# Substitutions in an antibody Fv modelled against a Micrococcaceae glutaredoxin family protein

A tryptophan is the most distinctive residue of the site considered here, which spans helices, strands and loops of a glutaredoxin family protein from Micrococcaceae. The binder is an antibody Fv. All structures are models, and the effect of each change on binding is computed rather than measured.

Target sequence: MSSVQTPREIKLLVRSGCHLCLAAAKTLDEVTSRLGYTWQSVDIDEDPELLAQHSEEVPVLLVDGRVRDFWVIDAQRLESLLAG

Starting Fv: VH: EVQLQESGPSLVKPSQTLSLTCSVTGDPSLVGAWSWIRKFPGNKLEYMGYITKDGGTNYHPSLKSRISITRDTSKNQHYLQLSSVTTEDTATYYCANLAFTYWGEGTLVTVSA VL: DIVLTQSPATLSVTPGDSVSLSCRASQSVLFFLHWYQQKSHESPRLLIKYAMTLESGIPSRFSGSGSGTDFTLSINSVETEDFGMYFCQQDKRLPYTFGGGTKLEIK

Modelled complex:
Amino acid sequence: MSSVQTPREIKLLVRSGCHLCLAAAKTLDEVTSRLGYTWQSVDIDEDPELLAQHSEEVPVLLVDGRVRDFWVIDAQRLESLLAG
Amino acid sequence: EVQLQESGPSLVKPSQTLSLTCSVTGDPSLVGAWSWIRKFPGNKLEYMGYITKDGGTNYHPSLKSRISITRDTSKNQHYLQLSSVTTEDTATYYCANLAFTYWGEGTLVTVSA
Amino acid sequence: DIVLTQSPATLSVTPGDSVSLSCRASQSVLFFLHWYQQKSHESPRLLIKYAMTLESGIPSRFSGSGSGTDFTLSINSVETEDFGMYFCQQDKRLPYTFGGGTKLEIK
Repeated sequence: MSSVQTPREIKLLVRSGCHLCLAAAKTLDEVTSRLGYTWQSVDIDEDPELLAQHSEEVPVLLVDGRVRDFWVIDAQRLESLLAG
Repeated sequence: EVQLQESGPSLVKPSQTLSLTCSVTGDPSLVGAWSWIRKFPGNKLEYMGYITKDGGTNYHPSLKSRISITRDTSKNQHYLQLSSVTTEDTATYYCANLAFTYWGEGTLVTVSA
Repeated sequence: DIVLTQSPATLSVTPGDSVSLSCRASQSVLFFLHWYQQKSHESPRLLIKYAMTLESGIPSRFSGSGSGTDFTLSINSVETEDFGMYFCQQDKRLPYTFGGGTKLEIK
């Protein structure tokens, strides 16, 4: 039996004035570059629904559409999620 | 350390397909996803596209109909194919990791009749 | 596409001068702006990541500042090895784009 694997979707919700977002972006770079994944920033100021949901909790890490971490992104936990 | 090296023809005729190889040596654990960038005469840099470890690709919209980026993980190689080239595709072609922190030496490709 | 406009196109300076290079984005890139150096016959080298974070091994005379649309690369006391091309690059939004470059040359 074989399975078809789709590419992983990694997003970091960010906004202007977010002082924790830079450190989160650096953590994502370190983990994803080593594991061969990409990630995309999502500027929530450009999306009213995301802004309403997440304005006070950025940065928010989404992996495959699910919130998996926020504020200070745990590199070890992200690595474990991407390995599974 | 990681070293990247582009290889392929230096001269391609219009309407042909440009094919380049990027070979990775050193510590492959430092690079798992790849980008291609080109520099035109006049020092204009253009991101062309990337491929991730799990095969996801992204291509610059202006190239999407003509570009293909593929990989052979058993050879630590990544490939660029650009079809239907014109003289406007004359450039130095670089491979780099996705974050653009490691770059190959670049290879000049001239498209001329 | 996000257009990055670098100015000036050319800066002629004497070693020891301090200089600032500008990069302006057509729309906000937040902090997703990076600076590269490319010397003659070499590949680009990352200098500054995320507007202001100095890459490992880059001399402290380099610094970056700005956010949003206006960014500056500063070189305090230019050394002879600093001459070459400088590019900014954004990765906030696909397709990733580069600025047109600033040539730093000896006066």

Numbering is sequential along each chain. Antibody residues are marked heavy or light, and all others belong to the target. Each variant is built on, and compared with, the best design so far.

## Heavy D54E

Heavy Asp54, in CDR-H2, lies against Pro7 and Tyr37 and hydrogen-bonds to the Arg8 backbone. With glutamate here, predicted binding is weaker. The hydrogen bond and the Tyr37 contact survive but Pro7 is released, suggesting that the shorter acid fits better.

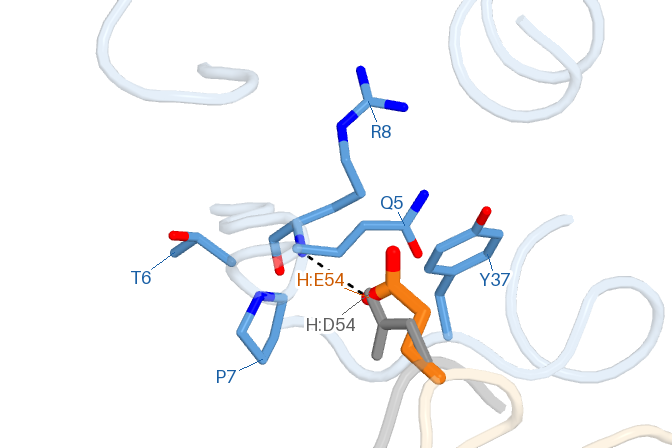
Heavy D54E near Pro7, Arg8 and Tyr37, with the old side chain gray, the new one orange and target residues blue. The close-ups each come from a single predicted structure, whose polar contacts are dashed; the text follows the consensus of the predictions, so the two can differ.

## Heavy L98K / light F31Y

Heavy Leu98, in CDR-H3, touches Thr38, while light Phe31, in CDR-L1, covers the helical residues Cys21, Leu22 and Ala25. Computed binding falls sharply, and the complex cannot be modelled reliably. Burying a charge or a hydroxyl could be costly, but neither substitution can be singled out.

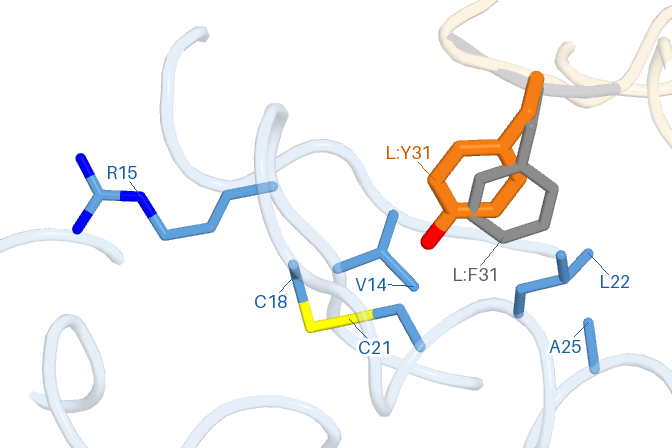
Light F31Y beside Cys21, Leu22 and Ala25.

## Heavy V31I / heavy D54L

Heavy Val31, in CDR-H1, only grazes Ser33, and heavy Asp54 holds the Arg8 backbone. The predicted effect of the pair is negative. Heavy Ile31 stays peripheral, and heavy Leu54 meets Gln5 and Tyr37 but cannot supply the side-chain hydrogen bond. That loss may contribute, although neighbouring contacts also shift: heavy Lys53 gains Arg34 and Leu35, and heavy Thr52 leaves Thr38.

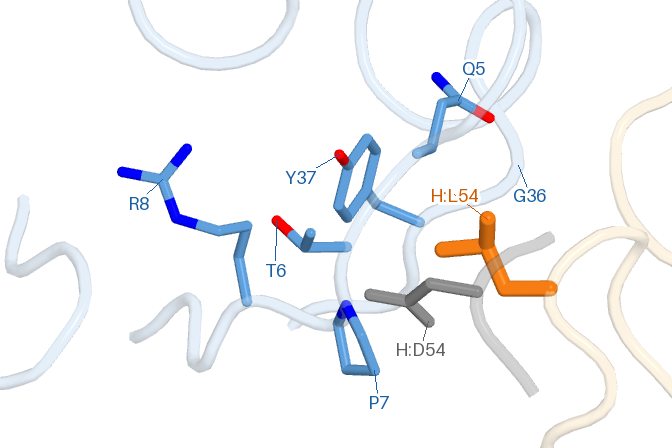
Heavy D54L with Gln5, Pro7, Arg8 and Tyr37.

## Heavy G32K

Heavy Gly32 makes glancing contact with Ser33 and Gly36. Lysine is expected to reduce affinity greatly, and no dependable arrangement of the complex emerges. There may be no room for a long side chain, or the loop may need glycine's backbone freedom.

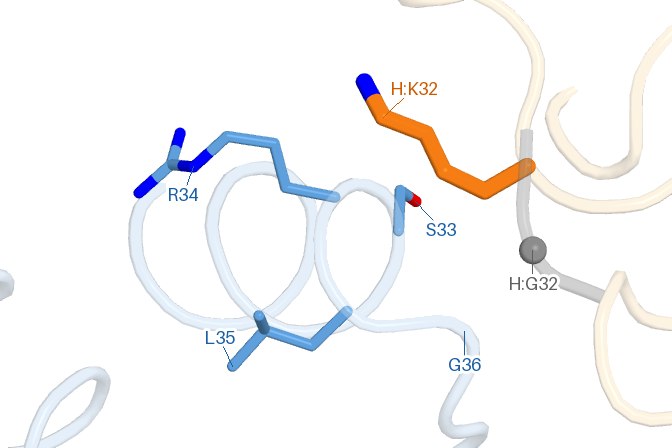
Heavy G32K near Ser33, Arg34, Leu35 and Gly36.

## Heavy K53I / light T53D

Heavy Lys53 rests on Gly36 and shares a backbone hydrogen bond with it; light Thr53, in CDR-L2, hydrogen-bonds to Lys26. Predicted binding is stronger, and this variant becomes the best design so far. Heavy Ile53 keeps the backbone bond and adds contact with Tyr37, while light Asp53 forms a salt bridge with Lys26. Either the nonpolar contact or the charge pairing could account for the gain.

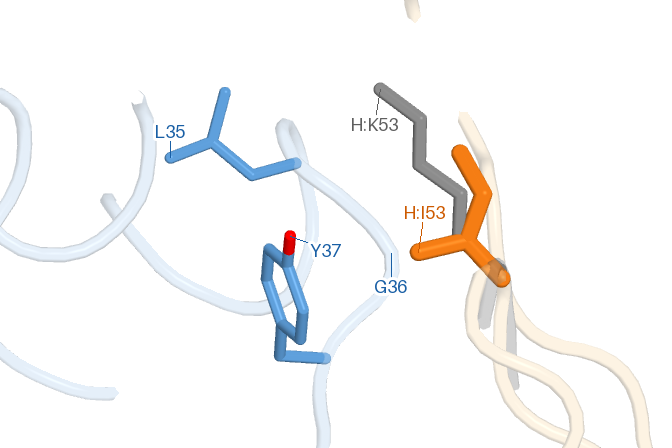
Heavy K53I beside Leu35, Gly36 and Tyr37.

## Light L30V / light Y50L

Light Leu30 touches Val14 and Ser16. Light Tyr50 spans Leu22, Ala25, Lys26 and Asp29, hydrogen-bonding to the last. Computed binding drops steeply, and both substitutions are discarded. Light Val30 reaches only Asp43, light Leu50 retains only Ala25 and Lys26, and light Lys92 loses Ser41 and Asp43. New contacts elsewhere apparently fail to compensate for the smaller side chains.

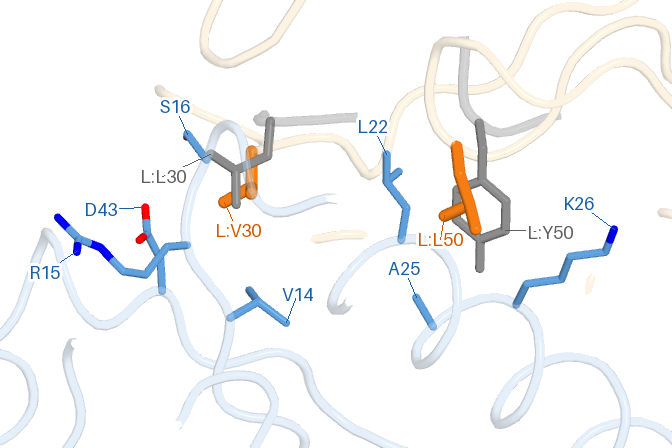
Light L30V/Y50L with Val14, Ser16, Leu22, Ala25, Lys26 and Asp43.

## Light R93K

Light Arg93, in CDR-L3, forms a salt bridge with Glu46. Lysine is predicted to be harmless but offers no clear gain, so arginine stays. The bridge persists, suggesting that either cation serves, and heavy Gly32 acquires a backbone hydrogen bond to Ser33.

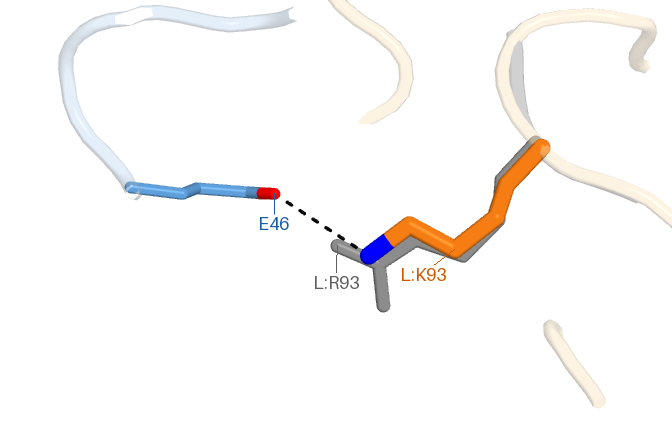
Light R93K opposite Glu46.

## Heavy Y50A

Heavy Tyr50, in CDR-H2, lies against Thr38. Truncation to alanine is predicted to be harmful. The methyl group makes no lasting target contact, and light Tyr96 loses a hydrogen bond to Gln40. The ring probably fills space that alanine leaves empty.

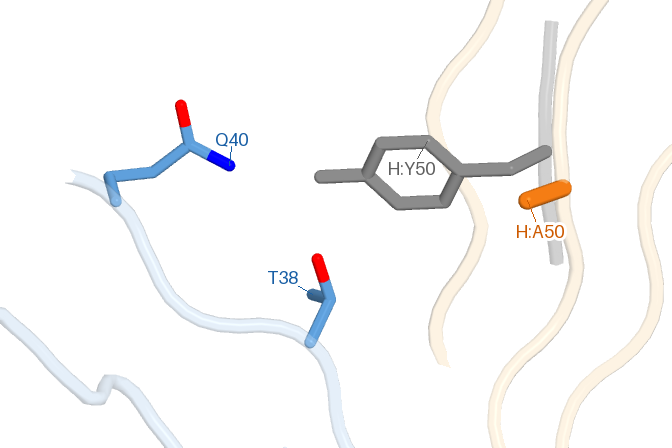
Heavy Y50A near Thr38 and Gln40.

## Heavy T52S

Heavy Thr52 also contacts Thr38. With serine, computed binding is essentially unchanged, and threonine is retained. Heavy Ser52 only skims Gly36 and Thr38, and heavy Ala33 slips off Gly36, so these contacts seem to contribute little.

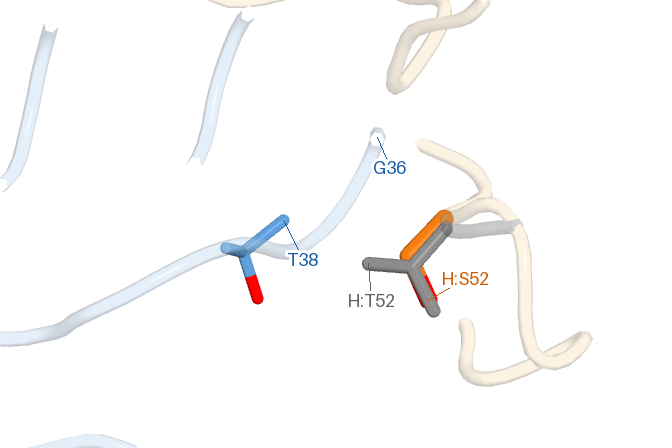
Heavy T52S near Gly36 and Thr38.

## Heavy G55D / light D91S

Heavy Gly55 lies at the fringe of Pro7, and light Asp91 has no persistent target contact. Together the substitutions are expected to enhance affinity, and both are carried forward. The contacts do not explain this: neither new residue engages the target further, and the hydrogen bond from light Tyr96 to Gln40 is lost.

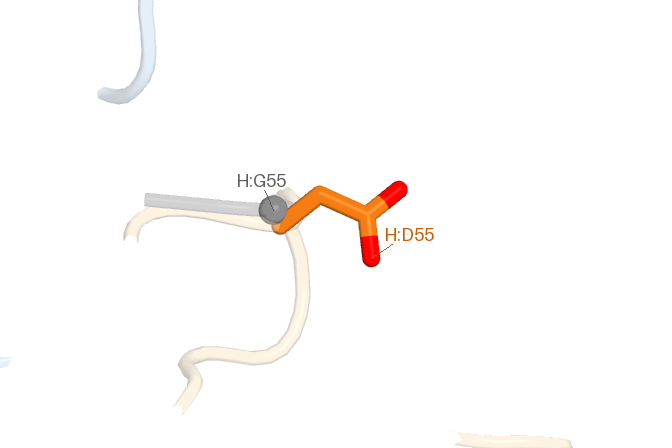
Heavy G55D, with no target residue close enough to be drawn.

## Heavy A33S / light L94H

Heavy Ala33 touches Gly36, and light Leu94 touches Gln40. The predicted effect is neutral, and the pair is not adopted. Heavy Ser33 keeps its contact while light His94 only brushes Gln40, so both positions appear to tolerate some polarity.

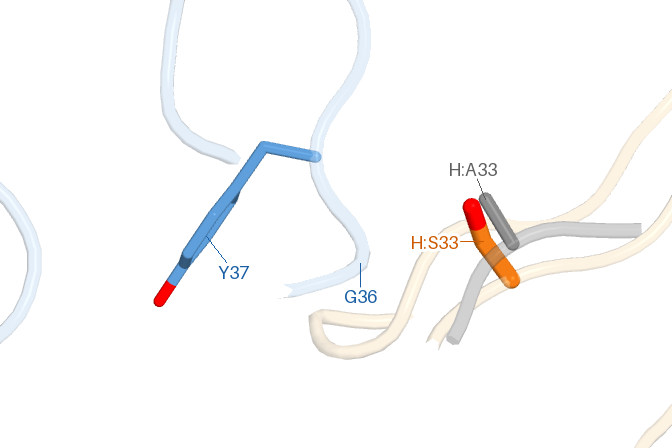
Heavy A33S beside Gly36 and Tyr37.

## Light R93K with heavy Asp55 and light Ser91 in place

Light Arg93 still pairs with Glu46 in this background. Computed binding again holds steady with lysine, and arginine remains. The salt bridge is preserved, consistent with charge mattering more than shape.

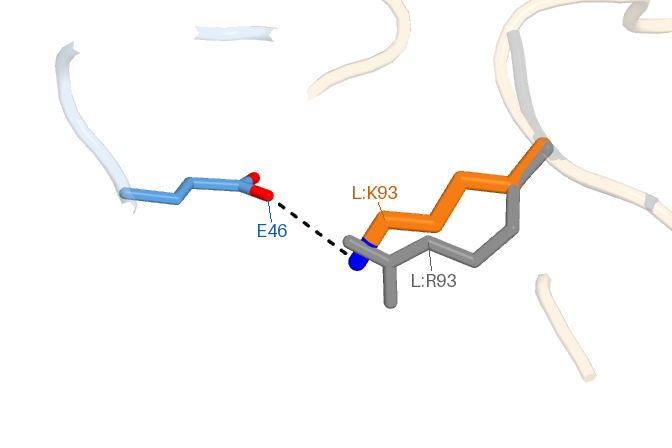
Light R93K facing Glu46.

## Light F31L

Light Phe31 covers Cys21, Leu22 and Ala25. When leucine replaces it, computed binding goes down. Light Leu31 has no stable contact with the target, and light Phe32 loses Trp39. Hydrophobicity alone seems insufficient without the reach of the ring.

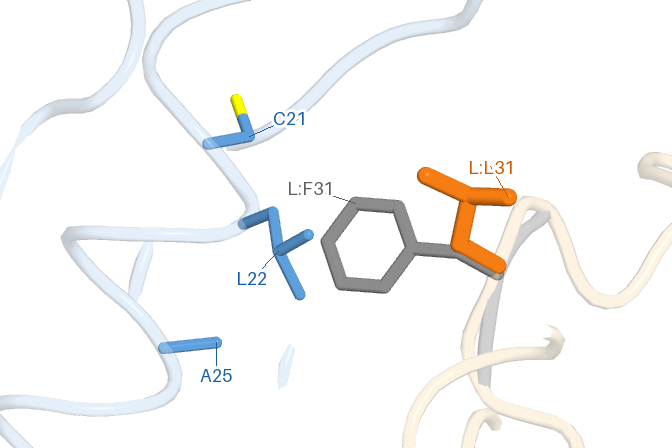
Light F31L near Cys21, Leu22 and Ala25.

## Heavy L98I / light F32Y

Heavy Leu98 touches Thr38, and light Phe32 sits against Val14, Trp39 and Ser41. Predicted binding is much weaker. Heavy Ile98 adds contact with Ser33. Light Tyr32 leaves Val14 and hydrogen-bonds to Ser41, while light Lys92 loses its backbone bond to that serine. The hydroxyl may displace a better interaction, though the isoleucine could also be responsible.

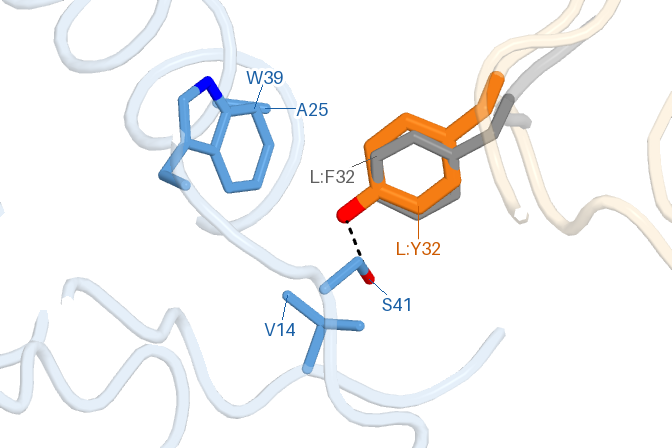
Light F32Y with Val14, Ala25, Trp39 and Ser41.

## Light L30K

Light Leu30 now contacts Ser16 and Asp43. Lysine is predicted to be very harmful. Yet it touches Arg15, hydrogen-bonds to Ser16 and forms salt bridges with Asp43 and Asp45, so the contacts do not explain the result. The cost of desolvating a charge beside Arg15 may outweigh them.

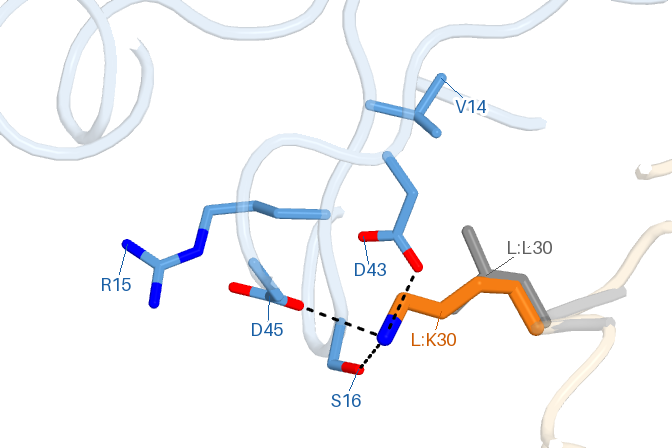
Light L30K among Val14, Arg15, Ser16, Asp43 and Asp45.

## Heavy L30F / light R93Y

Heavy Leu30 grazes Ser33 and Arg34, and light Arg93 pairs with Glu46. This variant is expected to reduce affinity. Heavy Phe30 settles against Ser33 and Arg34, and its neighbours gain backbone hydrogen bonds. However, light Tyr93 loses Glu46, light Lys92 loses its bond to Ser41, and heavy Asp54 leaves Tyr37. The missing salt bridge is a plausible cause, though not an isolated one.

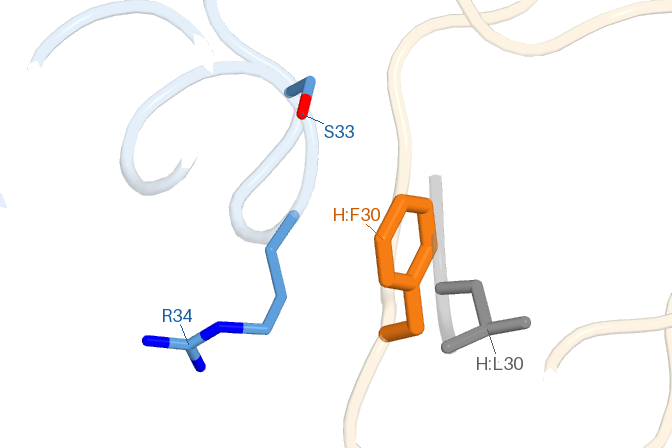
Heavy L30F beside Ser33 and Arg34.

## Heavy L98S

Heavy Leu98 lies against Thr38. With serine, computed binding goes up, and the substitution is kept. Heavy Ser98 only skims Ser33, Tyr37 and Thr38, and heavy Thr52 leaves Thr38, but light Tyr96 regains its hydrogen bond to Gln40. A smaller residue may let the surfaces settle together, which would fit the poor predictions for the paired variants carrying lysine or isoleucine here.

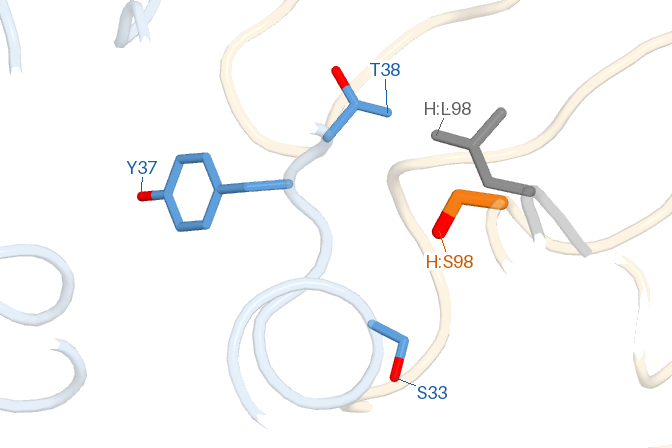
Heavy L98S near Ser33, Tyr37 and Thr38.

## The resulting design

The best design overall carries heavy K53I/G55D/L98S and light T53D/D91S. Its interface is modelled with confidence, and its predicted binding is much stronger than that of the starting Fv.

Final Fv: VH: EVQLQESGPSLVKPSQTLSLTCSVTGDPSLVGAWSWIRKFPGNKLEYMGYITIDDGTNYHPSLKSRISITRDTSKNQHYLQLSSVTTEDTATYYCANSAFTYWGEGTLVTVSA VL: DIVLTQSPATLSVTPGDSVSLSCRASQSVLFFLHWYQQKSHESPRLLIKYAMDLESGIPSRFSGSGSGTDFTLSINSVETEDFGMYFCQQSKRLPYTFGGGTKLEIK

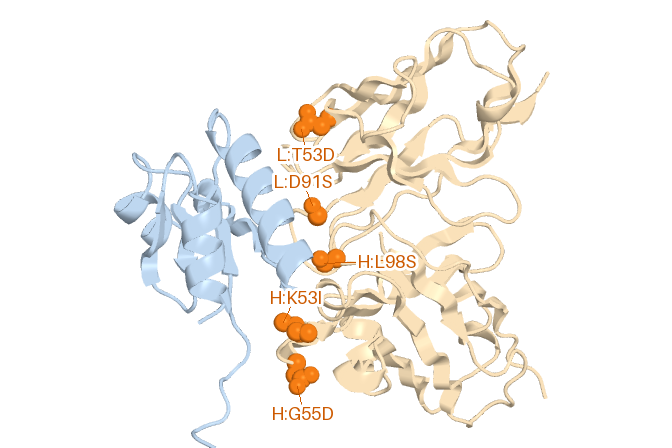
The final complex, with the target pale blue, the binder pale orange and side chains that differ from the start as orange spheres.

## What the target wants from a binder

On the light chain, the predictions favor aromatic rings: Phe31 over Cys21, Leu22 and Ala25, Phe32 against Trp39, and Tyr50 along the helix to Asp29. Light Leu30 suits the surface at Ser16 and Asp43. Complementary charges surround these, with light Asp53 facing Lys26, framework light Lys49 facing Asp29, light Lys92 facing Asp43 and Glu46, and either arginine or lysine at light 93 facing Glu46.

On the heavy chain, they favor Tyr50 at Thr38, Ile53 against Gly36 and Tyr37, a short acid at 54 for the Arg8 backbone, and a small serine at 98. Heavy Ile53 and light Asp53 are supported only as a pair, as are heavy Asp55 and light Ser91.

The predictions argue against lysine at heavy 32 or light 30, glutamate at heavy 54, and removing the ring at heavy 50 or light 31. Added hydroxyls at light 31 and 32 are suspect, though tested only in combination. Extra contacts alone do not guarantee stronger predicted binding, and every variant that breaks the backbone bond from light Lys92 to Ser41 is predicted to bind more weakly.